The target was the bacterial ribosome-associated translation inhibitor RaiA: MQVPLEITFRGLPHSDAVEGKIREKTAKLEQLCDSIISCKVVVEAEHHHQHQGNLFHVRIDLSVPQKQIVVSRDHHDKQAHEDVYVALRDAFDAAKRQLEAYIHR

The starting antibody Fv, numbered sequentially along each chain, was: VH: QVQLVQSGAEVKKPGSSVKVSCKASGGTFGNLFIHWVRQAPGQGLEWMGEILARKNKADYNQRFKGRVTITADESTSTAYMELSSLRSEDTAVYYCARLYASKPYYFLDIWGQGTLVTVSS VL: DIVMTQTPLSLSVTPGQPASISCRSSQSLLESDGSNFVHWYLQKPGQSPQLLIYEASNRASGVPDRFSGSGSGTDFTLKISRVEAEDVGVYYCMQTESSPPTFGQGTKLEIK

Backbone model:
């Protein structure tokens, strides 16, 4: 059963592929912990005309009993199709590490 | 203290499967995250996957997708790694290791003795 | 995957002399709290890897103080102030910042 998941895109159009990846990674976190209350993911893009690329920012707020796990990661897009996924991977890996530490207690 | 003891060496033919066991003692098995790492002869270390023993839920390196299955049996305090469709390049020592995780710490601190799997025609 | 690059791949050291091993990551391993998710292992001949240094600079329990780690972000160093015979083996750096965790290629340390 999926936990409530809120996905927000800012500074880029909605992407079914990115949303699908977010849902996949959230489902992996749910497999580790039955007590996740909610998950909020913000994907944000900001472009820099001097360097011909985008800055991608991913923030994850993961609510668990008695704790809020908050992580965020940035990545500059040198090849557009891969760089948002790097920020996503890194943010979800950070969330996973904190969730694993929370579980280990 | 926690100790990880692995099953003995195996010789396998290409196309077959191997299942390596990793028995934990001296601690609470269900709260353990057990990781699997392999090392081909004369080569470096390669992470294969992990499992949370209590949930019997595994996560895998995509490089091994579809060929590796990691499981845990809480009643025997044993984790297992099964690798299928074996090839000669799967010849390696296979290690299990315990994750120590307590923010900010995240590292593998206790390792099993390793299990040599030889794949030969 | 984060690529971990070690240099040198092999060292031959006279006992009592210092040794230094470098590890570079393809992206930053630094967390917002100042932690670096890079660790150093020694694999002695015929043995499992053993943890030497965790989180760039912290010695694991029982590791002699001649071992030290330093660095931040993408560049990390393991130093042995005076190499002893029991230090022979292969040294690996490992990152746990991003899945999958990855290792450097290893640095073989031998005694001259």
């Amino acid at each position: 059963m999926q936990v409530p998941l809120e996905i927000t895109f800012r500074g880029l159009p909605h992407s079914d592929a990115v949303e699908g990846k977010i849902r996949e990674k959230t489902a992996k976190l749910e497999q580790l912990c039955d007590s996740i209350i909610s998950c909020k993911v913000v994907v944000e893009a900001e472009h820099h005309h001097q360097h011909q690329g985008n800055l991608f920012h991913v923030r994850i707020d993961l609510s668990v009993p008695q704790k809020q796990i908050v992580v965020s990661r940035d990545h500059h897009d040198k090849q557009a199709h891969e760089d948002v996924y790097v920020a996503l991977r890194d943010a979800f890996d950070a969330a996973k590490r904190q969730l694993e530490a929370y579980i280990h207690r | 203290q926690v100790q990880l003891v692995q099953s003995g060496a195996e010789v396998k033919k290409p196309g077959s499967s191997v299942k390596v066991s990793c028995k934990a003692s001296g601690g609470t098995f269900g709260n353990l995250f057990i990781h699997w790492v392999r090392q081909a002869p004369g080569q470096g270390l390669e992470w294969m996957g992990e499992i949370l023993a209590r949930k019997n839920k595994a996560d895998y390196n995509q490089r091994f997708k579809g060929r590796v299955t990691i499981t845990a049996d809480e009643s025997t305090s044993t984790a297992y790694m099964e690798l299928s469709s074996l090839r000669s390049e799967d010849t390696a020592v296979y290690y299990c290791a315990r994750l120590y995780a307590s923010k900010p710490y995240y590292f593998l601190d206790i390792w099993g003795q390793g299990t040599l799997v030889t794949v030969s025609s | 995957d984060i690529v971990m690059t070690q240099t040198p791949l092999s060292l031959s050291v006279t006992p009592g002399q210092p040794a230094s091993i470098s590890c570079r990551s393809s992206q930053s391993l630094l967390e917002s709290d100042g932690s670096n998710f890079v660790h150093w292992y020694l694999q002695k001949p015929g043995q499992s890897p053993q943890l030497l240094i965790y989180e760039a600079s912290n010695r694991a329990s029982g590791v002699p103080d001649r071992f030290s780690g330093s660095g931040s972000g993408t560049d990390f160093t393991l130093k042995i102030s005076r190499v002893e015979a029991e230090d022979v083996g292969v040294y690996y750096c490992m990152q746990t910042e991003s899945s999958p965790p990855t290792f450097g290629q290893g640095t073989k340390l031998e005694i001259k």

All structures and binding outcomes here were predicted by computation, and none was measured.

The first candidate changed L to N at heavy position 99, in CDR-H3, and the modelled interface deteriorated sharply. The leucine had only grazed target E100 and H104, yet with asparagine the complex could not be modelled reliably. Such light contacts did not explain the loss, so the leucine may have supported the loop itself. The starting design remained the current lead.

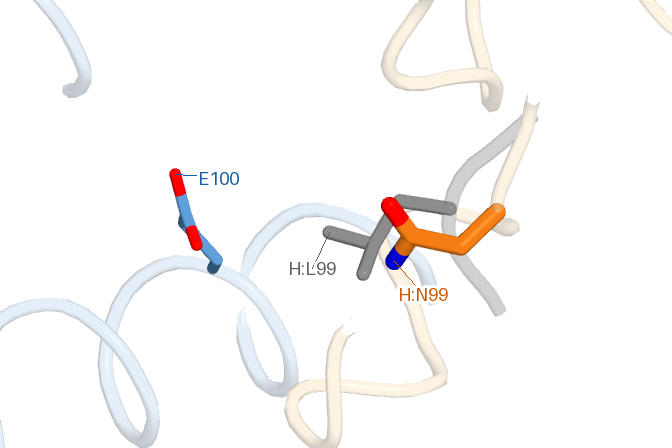
L to N at heavy position 99 is overlaid on the earlier pose, with the old side chain gray, the new one orange and target E100 blue. Here and below, any dashes link polar atoms that lie close in one sampled model; the text counts only contacts that most of the models share.

Changing K to Q at heavy position 55, in CDR-H2, was predicted to be harmless but brought no gain. The lysine's salt bridge to target D34 gave way to faint contacts with Q31, L32 and D34. Elsewhere, heavy D59 lost its bridge to target K28, while heavy L99 settled against target E100. The lysine stayed.

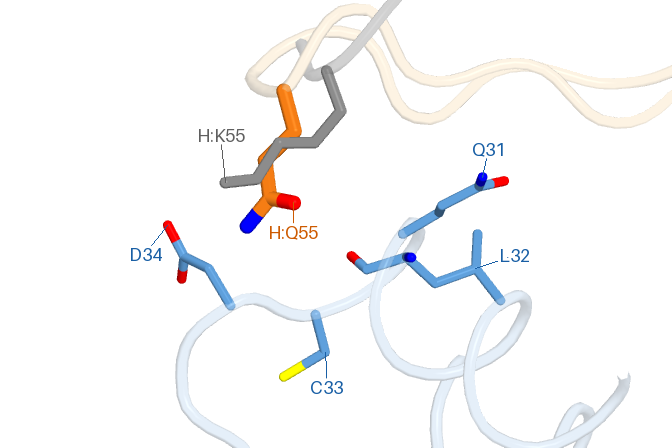
K to Q at heavy position 55 is shown with target Q31, L32 and D34.

With K to L at heavy position 55, the modelled interaction was essentially unchanged. Leucine traded the salt bridge for nonpolar contact with target L32, and heavy L99 again met target E100. The bridge appeared replaceable, but the substitution was not adopted.

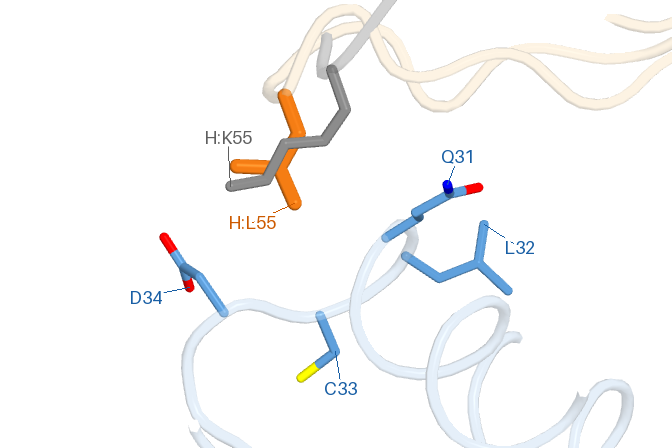
K to L at heavy position 55 is shown with target Q31, L32 and D34.

Substituting S to W at light position 98, in CDR-L3, was computed to be highly unfavorable. Serine had hydrogen-bonded to target R89 and D93, whereas the tryptophan candidate had no dependable placement and was dropped. The large ring probably could not fit this polar site.

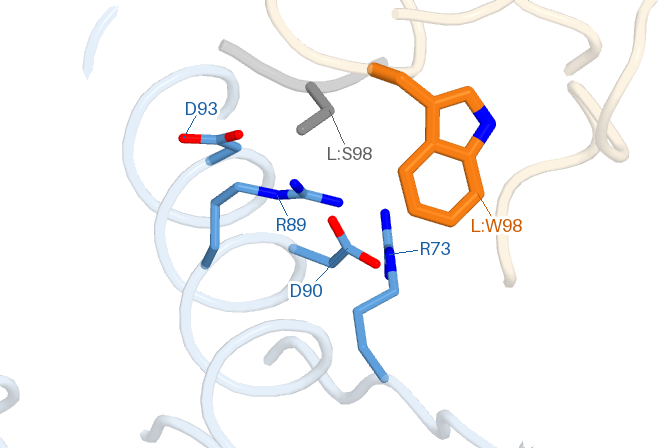
S to W at light position 98 appears beside target R89, D90 and D93.

The candidate with K to V at heavy position 57, in CDR-H2, far outperformed the current lead in silico. Lysine had rested against target Q31, and valine reached both Q31 and L32. A compact nonpolar side chain likely suited that leucine better than a long, charged one. This candidate became the current lead.

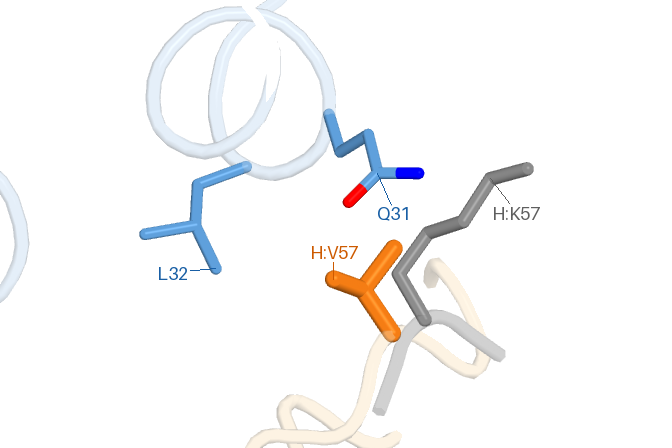
K to V at heavy position 57 is shown with target Q31 and L32.

After P to Y at light position 101, in CDR-L3, the modelled interface improved. Proline had made no consistent contact with RaiA, and tyrosine merely brushed target K96, so the contacts left the gain largely unexplained. The substitution was carried forward alongside heavy V57.

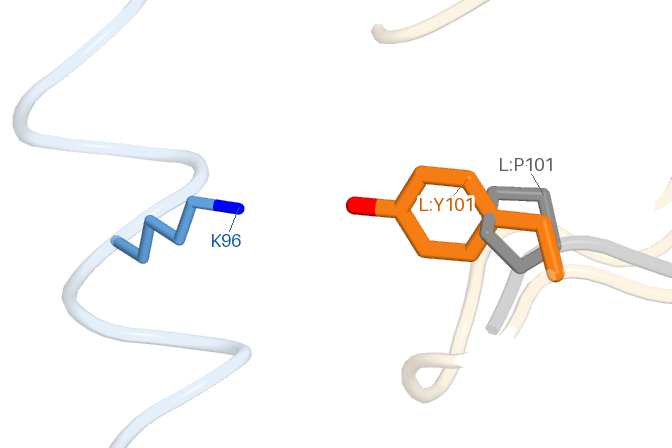
P to Y at light position 101 appears beside target K96.

Changing E to D at light position 31, in CDR-L1, was computed to be neutral. The shorter acid kept the salt bridge to target R73 but lost the one to R97, while heavy N31 gained a backbone hydrogen bond to target H104. These shifts may have offset each other, and the glutamate was retained.

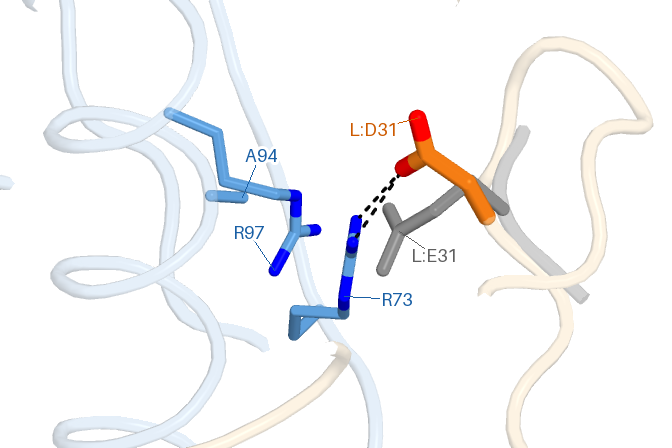
E to D at light position 31 is shown with target R73 and R97.

With T to S at light position 96, in CDR-L3, the modelled interaction got weaker. A backbone hydrogen bond to target R97 dwindled to a marginal contact. Threonine's branched side chain may have held the loop in a shape that allowed this bond, and it stayed in the current lead.

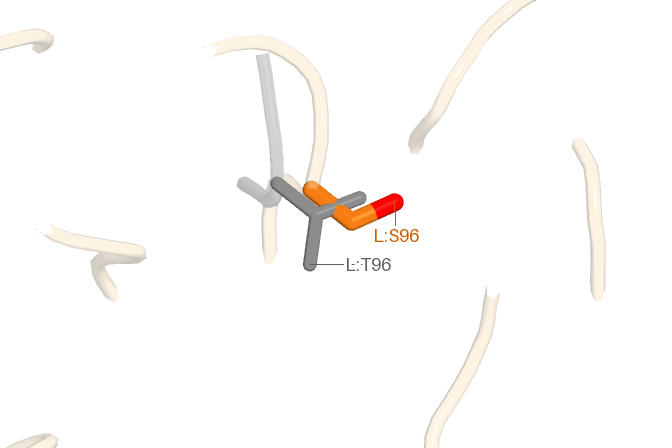
T to S at light position 96 is shown with no target residue near enough to draw.

Substituting K to D at heavy position 55 was predicted to be very harmful. The bridge to target D34 vanished, and aspartate only skimmed target L32, although heavy F33 gained contact there. Glutamine and leucine had given up the same bridge without penalty, so the likelier cause was a negative charge placed near the acidic D34. The candidate was set aside.

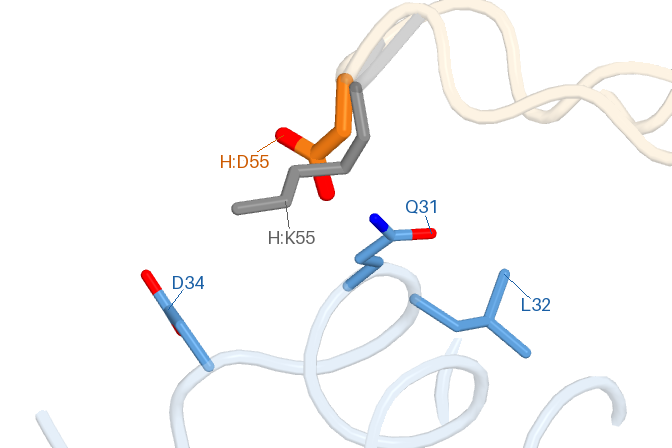
K to D at heavy position 55 appears with target Q31, L32 and D34.

The candidate carrying L to I at heavy position 52, in CDR-H2, underperformed in silico. Leucine had spanned target L32 and I103, but isoleucine held only L32, and heavy A101 lost its packing with target A101. Moving the branch nearer the backbone apparently spoiled the fit despite similar chemistry, and leucine was kept.

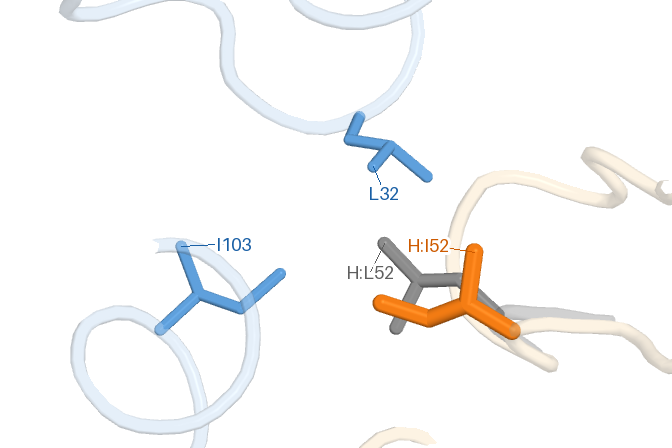
L to I at heavy position 52 is shown with target L32 and I103.

Following Y to S at heavy position 106, in CDR-H3, the modelled interface deteriorated greatly. Tyrosine had lain against target R97 and E100 and hydrogen-bonded to E100, while serine scarcely reached either. Heavy A101 gained contact with target E100, and heavy K103 came near the similarly charged target K67. Serine seemed too short to replace the ring and its hydroxyl, and the current lead stood.

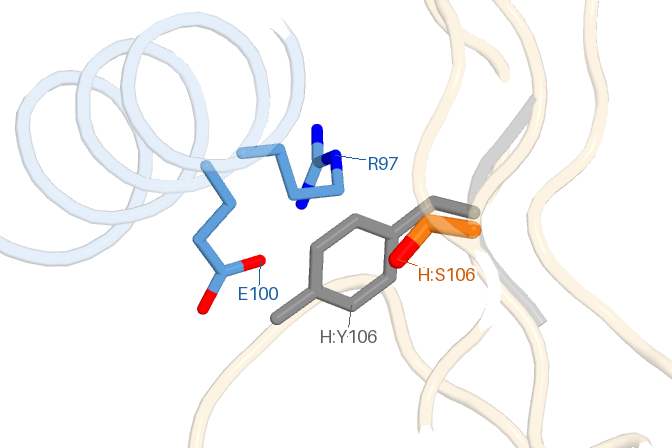
Y to S at heavy position 106 appears beside target R97 and E100.

Changing E to F at light position 97, in CDR-L3, was predicted to be helpful. Glutamate had formed salt bridges with target R73, K78 and R97. Phenylalanine gave these up, kept the backbone hydrogen bond to target R97 and lay against target D90. Exposed salt bridges often contribute little because their charges already interact well with water, which may be why covering surface with a ring did better. This candidate became the current lead.

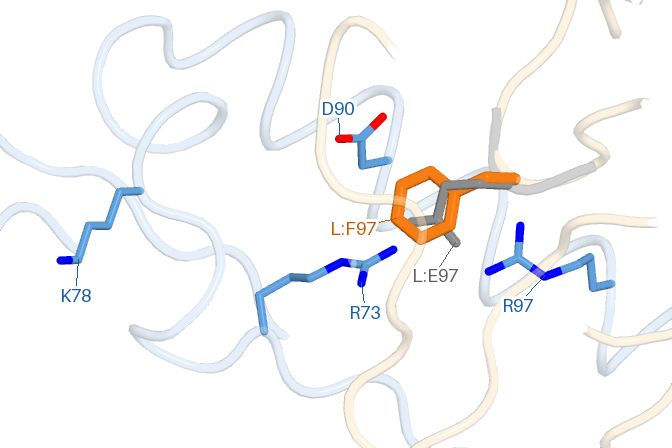
E to F at light position 97 is shown with target R73, K78, D90 and R97.

Substituting S to W at light position 99, in CDR-L3, was computed to be unfavorable. Tryptophan preserved the backbone hydrogen bond to target D93 and added packing there. Across the interface, however, heavy V57 lost contact with target L32 as heavy K55 gained it. The bulk may have shifted the whole antibody, and the substitution was not kept.

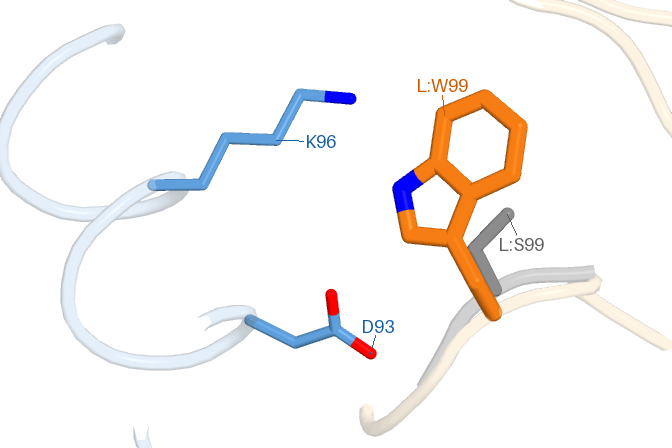
S to W at light position 99 appears beside target D93 and K96.

The candidate with F to W at light position 97 roughly matched the current lead in silico. Tryptophan retained phenylalanine's contacts and added a hydrogen bond to target D90, but light S98 lost its own bond to D90 while gaining contact with target D93. Either ring seemed to serve, and phenylalanine stayed.

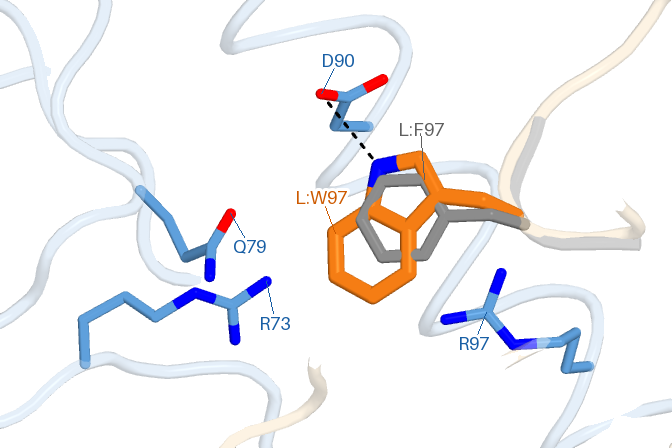
F to W at light position 97 is shown with target R73, Q79, D90 and R97.

Changing S to D at light position 99 was predicted to be harmless, though no better. The backbone hydrogen bond to target D93 persisted, as it had with tryptophan, suggesting that it depended little on the side chain. The current lead was unchanged.

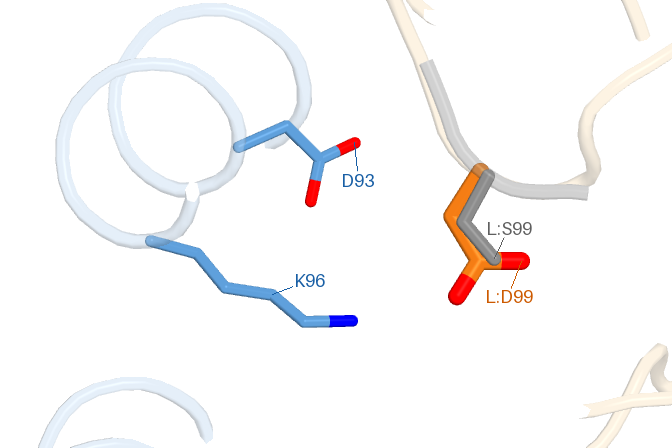
S to D at light position 99 is shown with target D93 and K96.

With A to S at heavy position 101, in CDR-H3, the modelled interaction got weaker. Alanine had sat against target A101, whereas serine made only glancing contacts with target R97, E100, A101 and H104. Heavy F33 and L52 also lost their packing with target I103. A hydroxyl probably disturbed this close nonpolar fit, and alanine was retained.

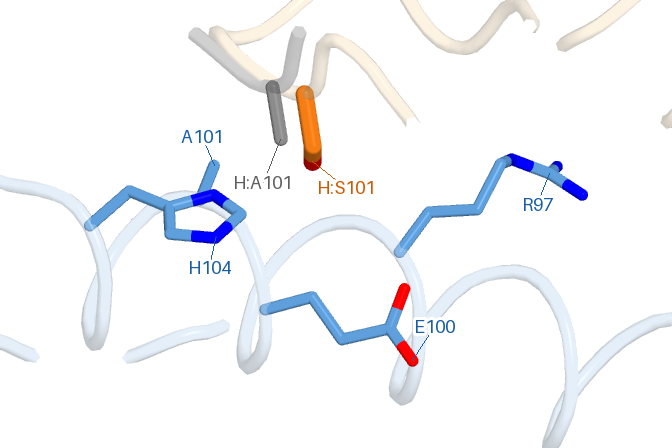
A to S at heavy position 101 appears with target R97, E100, A101 and H104.

The candidate with S to H at light position 98 underperformed in silico. Histidine still leaned on target R89 but lost serine's hydrogen bonds to R89, D90 and D93, and light Q27 lost its bond to target D90. As with tryptophan, a larger residue seemed ill suited to this polar network, and serine stayed.

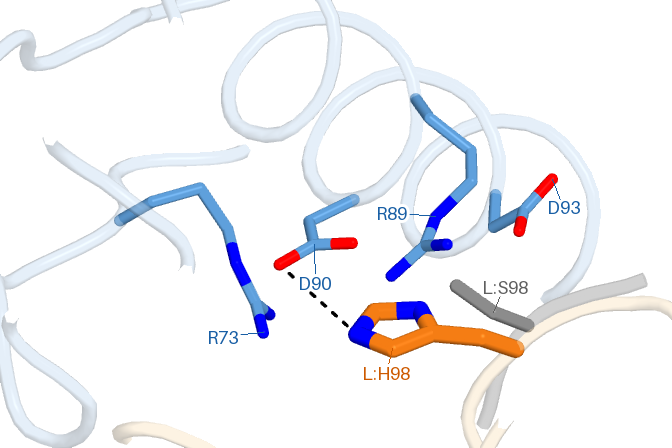
S to H at light position 98 is shown with target R89, D90 and D93.

The best design overall combined K to V at heavy position 57, P to Y at light position 101 and E to F at light position 97. It far outperformed the starting design in silico, and its interface was modelled with confidence.

Its sequence was: VH: QVQLVQSGAEVKKPGSSVKVSCKASGGTFGNLFIHWVRQAPGQGLEWMGEILARKNVADYNQRFKGRVTITADESTSTAYMELSSLRSEDTAVYYCARLYASKPYYFLDIWGQGTLVTVSS VL: DIVMTQTPLSLSVTPGQPASISCRSSQSLLESDGSNFVHWYLQKPGQSPQLLIYEASNRASGVPDRFSGSGSGTDFTLKISRVEAEDVGVYYCMQTFSSPYTFGQGTKLEIK

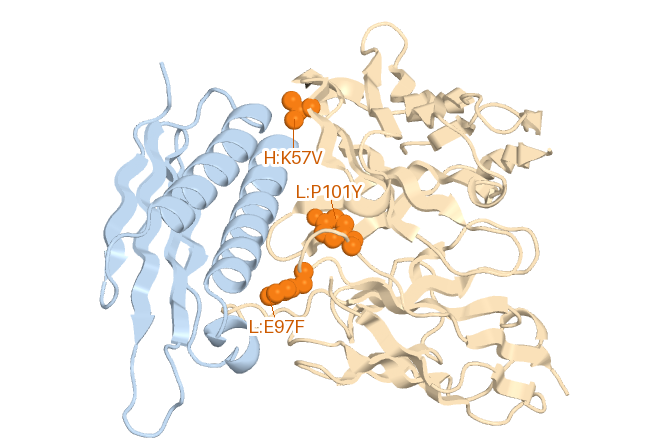
The final complex is shown with RaiA pale blue, the antibody pale orange and the substituted side chains as orange spheres.

Taken together, the predictions favored closely fitted nonpolar side chains against target L32, A101 and I103: valine at heavy 57, leucine at heavy 52 and alanine at heavy 101. They also favored tyrosine at heavy 106 against target R97 and E100, an aromatic ring at light 97 beside target D90, and a small hydrogen-bonding serine at light 98 among target R89, D90 and D93. Heavy L99, light T96 and light Y101 were preferred too, perhaps for shaping their loops. Salt bridges from heavy E50 and D59 to target K96 were present but never tested by substitution, while light 31 accepted either acid near target R73.

The predictions argued against an acid at heavy 55 near target D34, large rings at light 98 or 99, and small polar replacements at heavy 99, 101 or 106. Several salt bridges could be given up without a computed penalty, whereas even conservative substitutions at heavy 52 and 101 were predicted to weaken binding.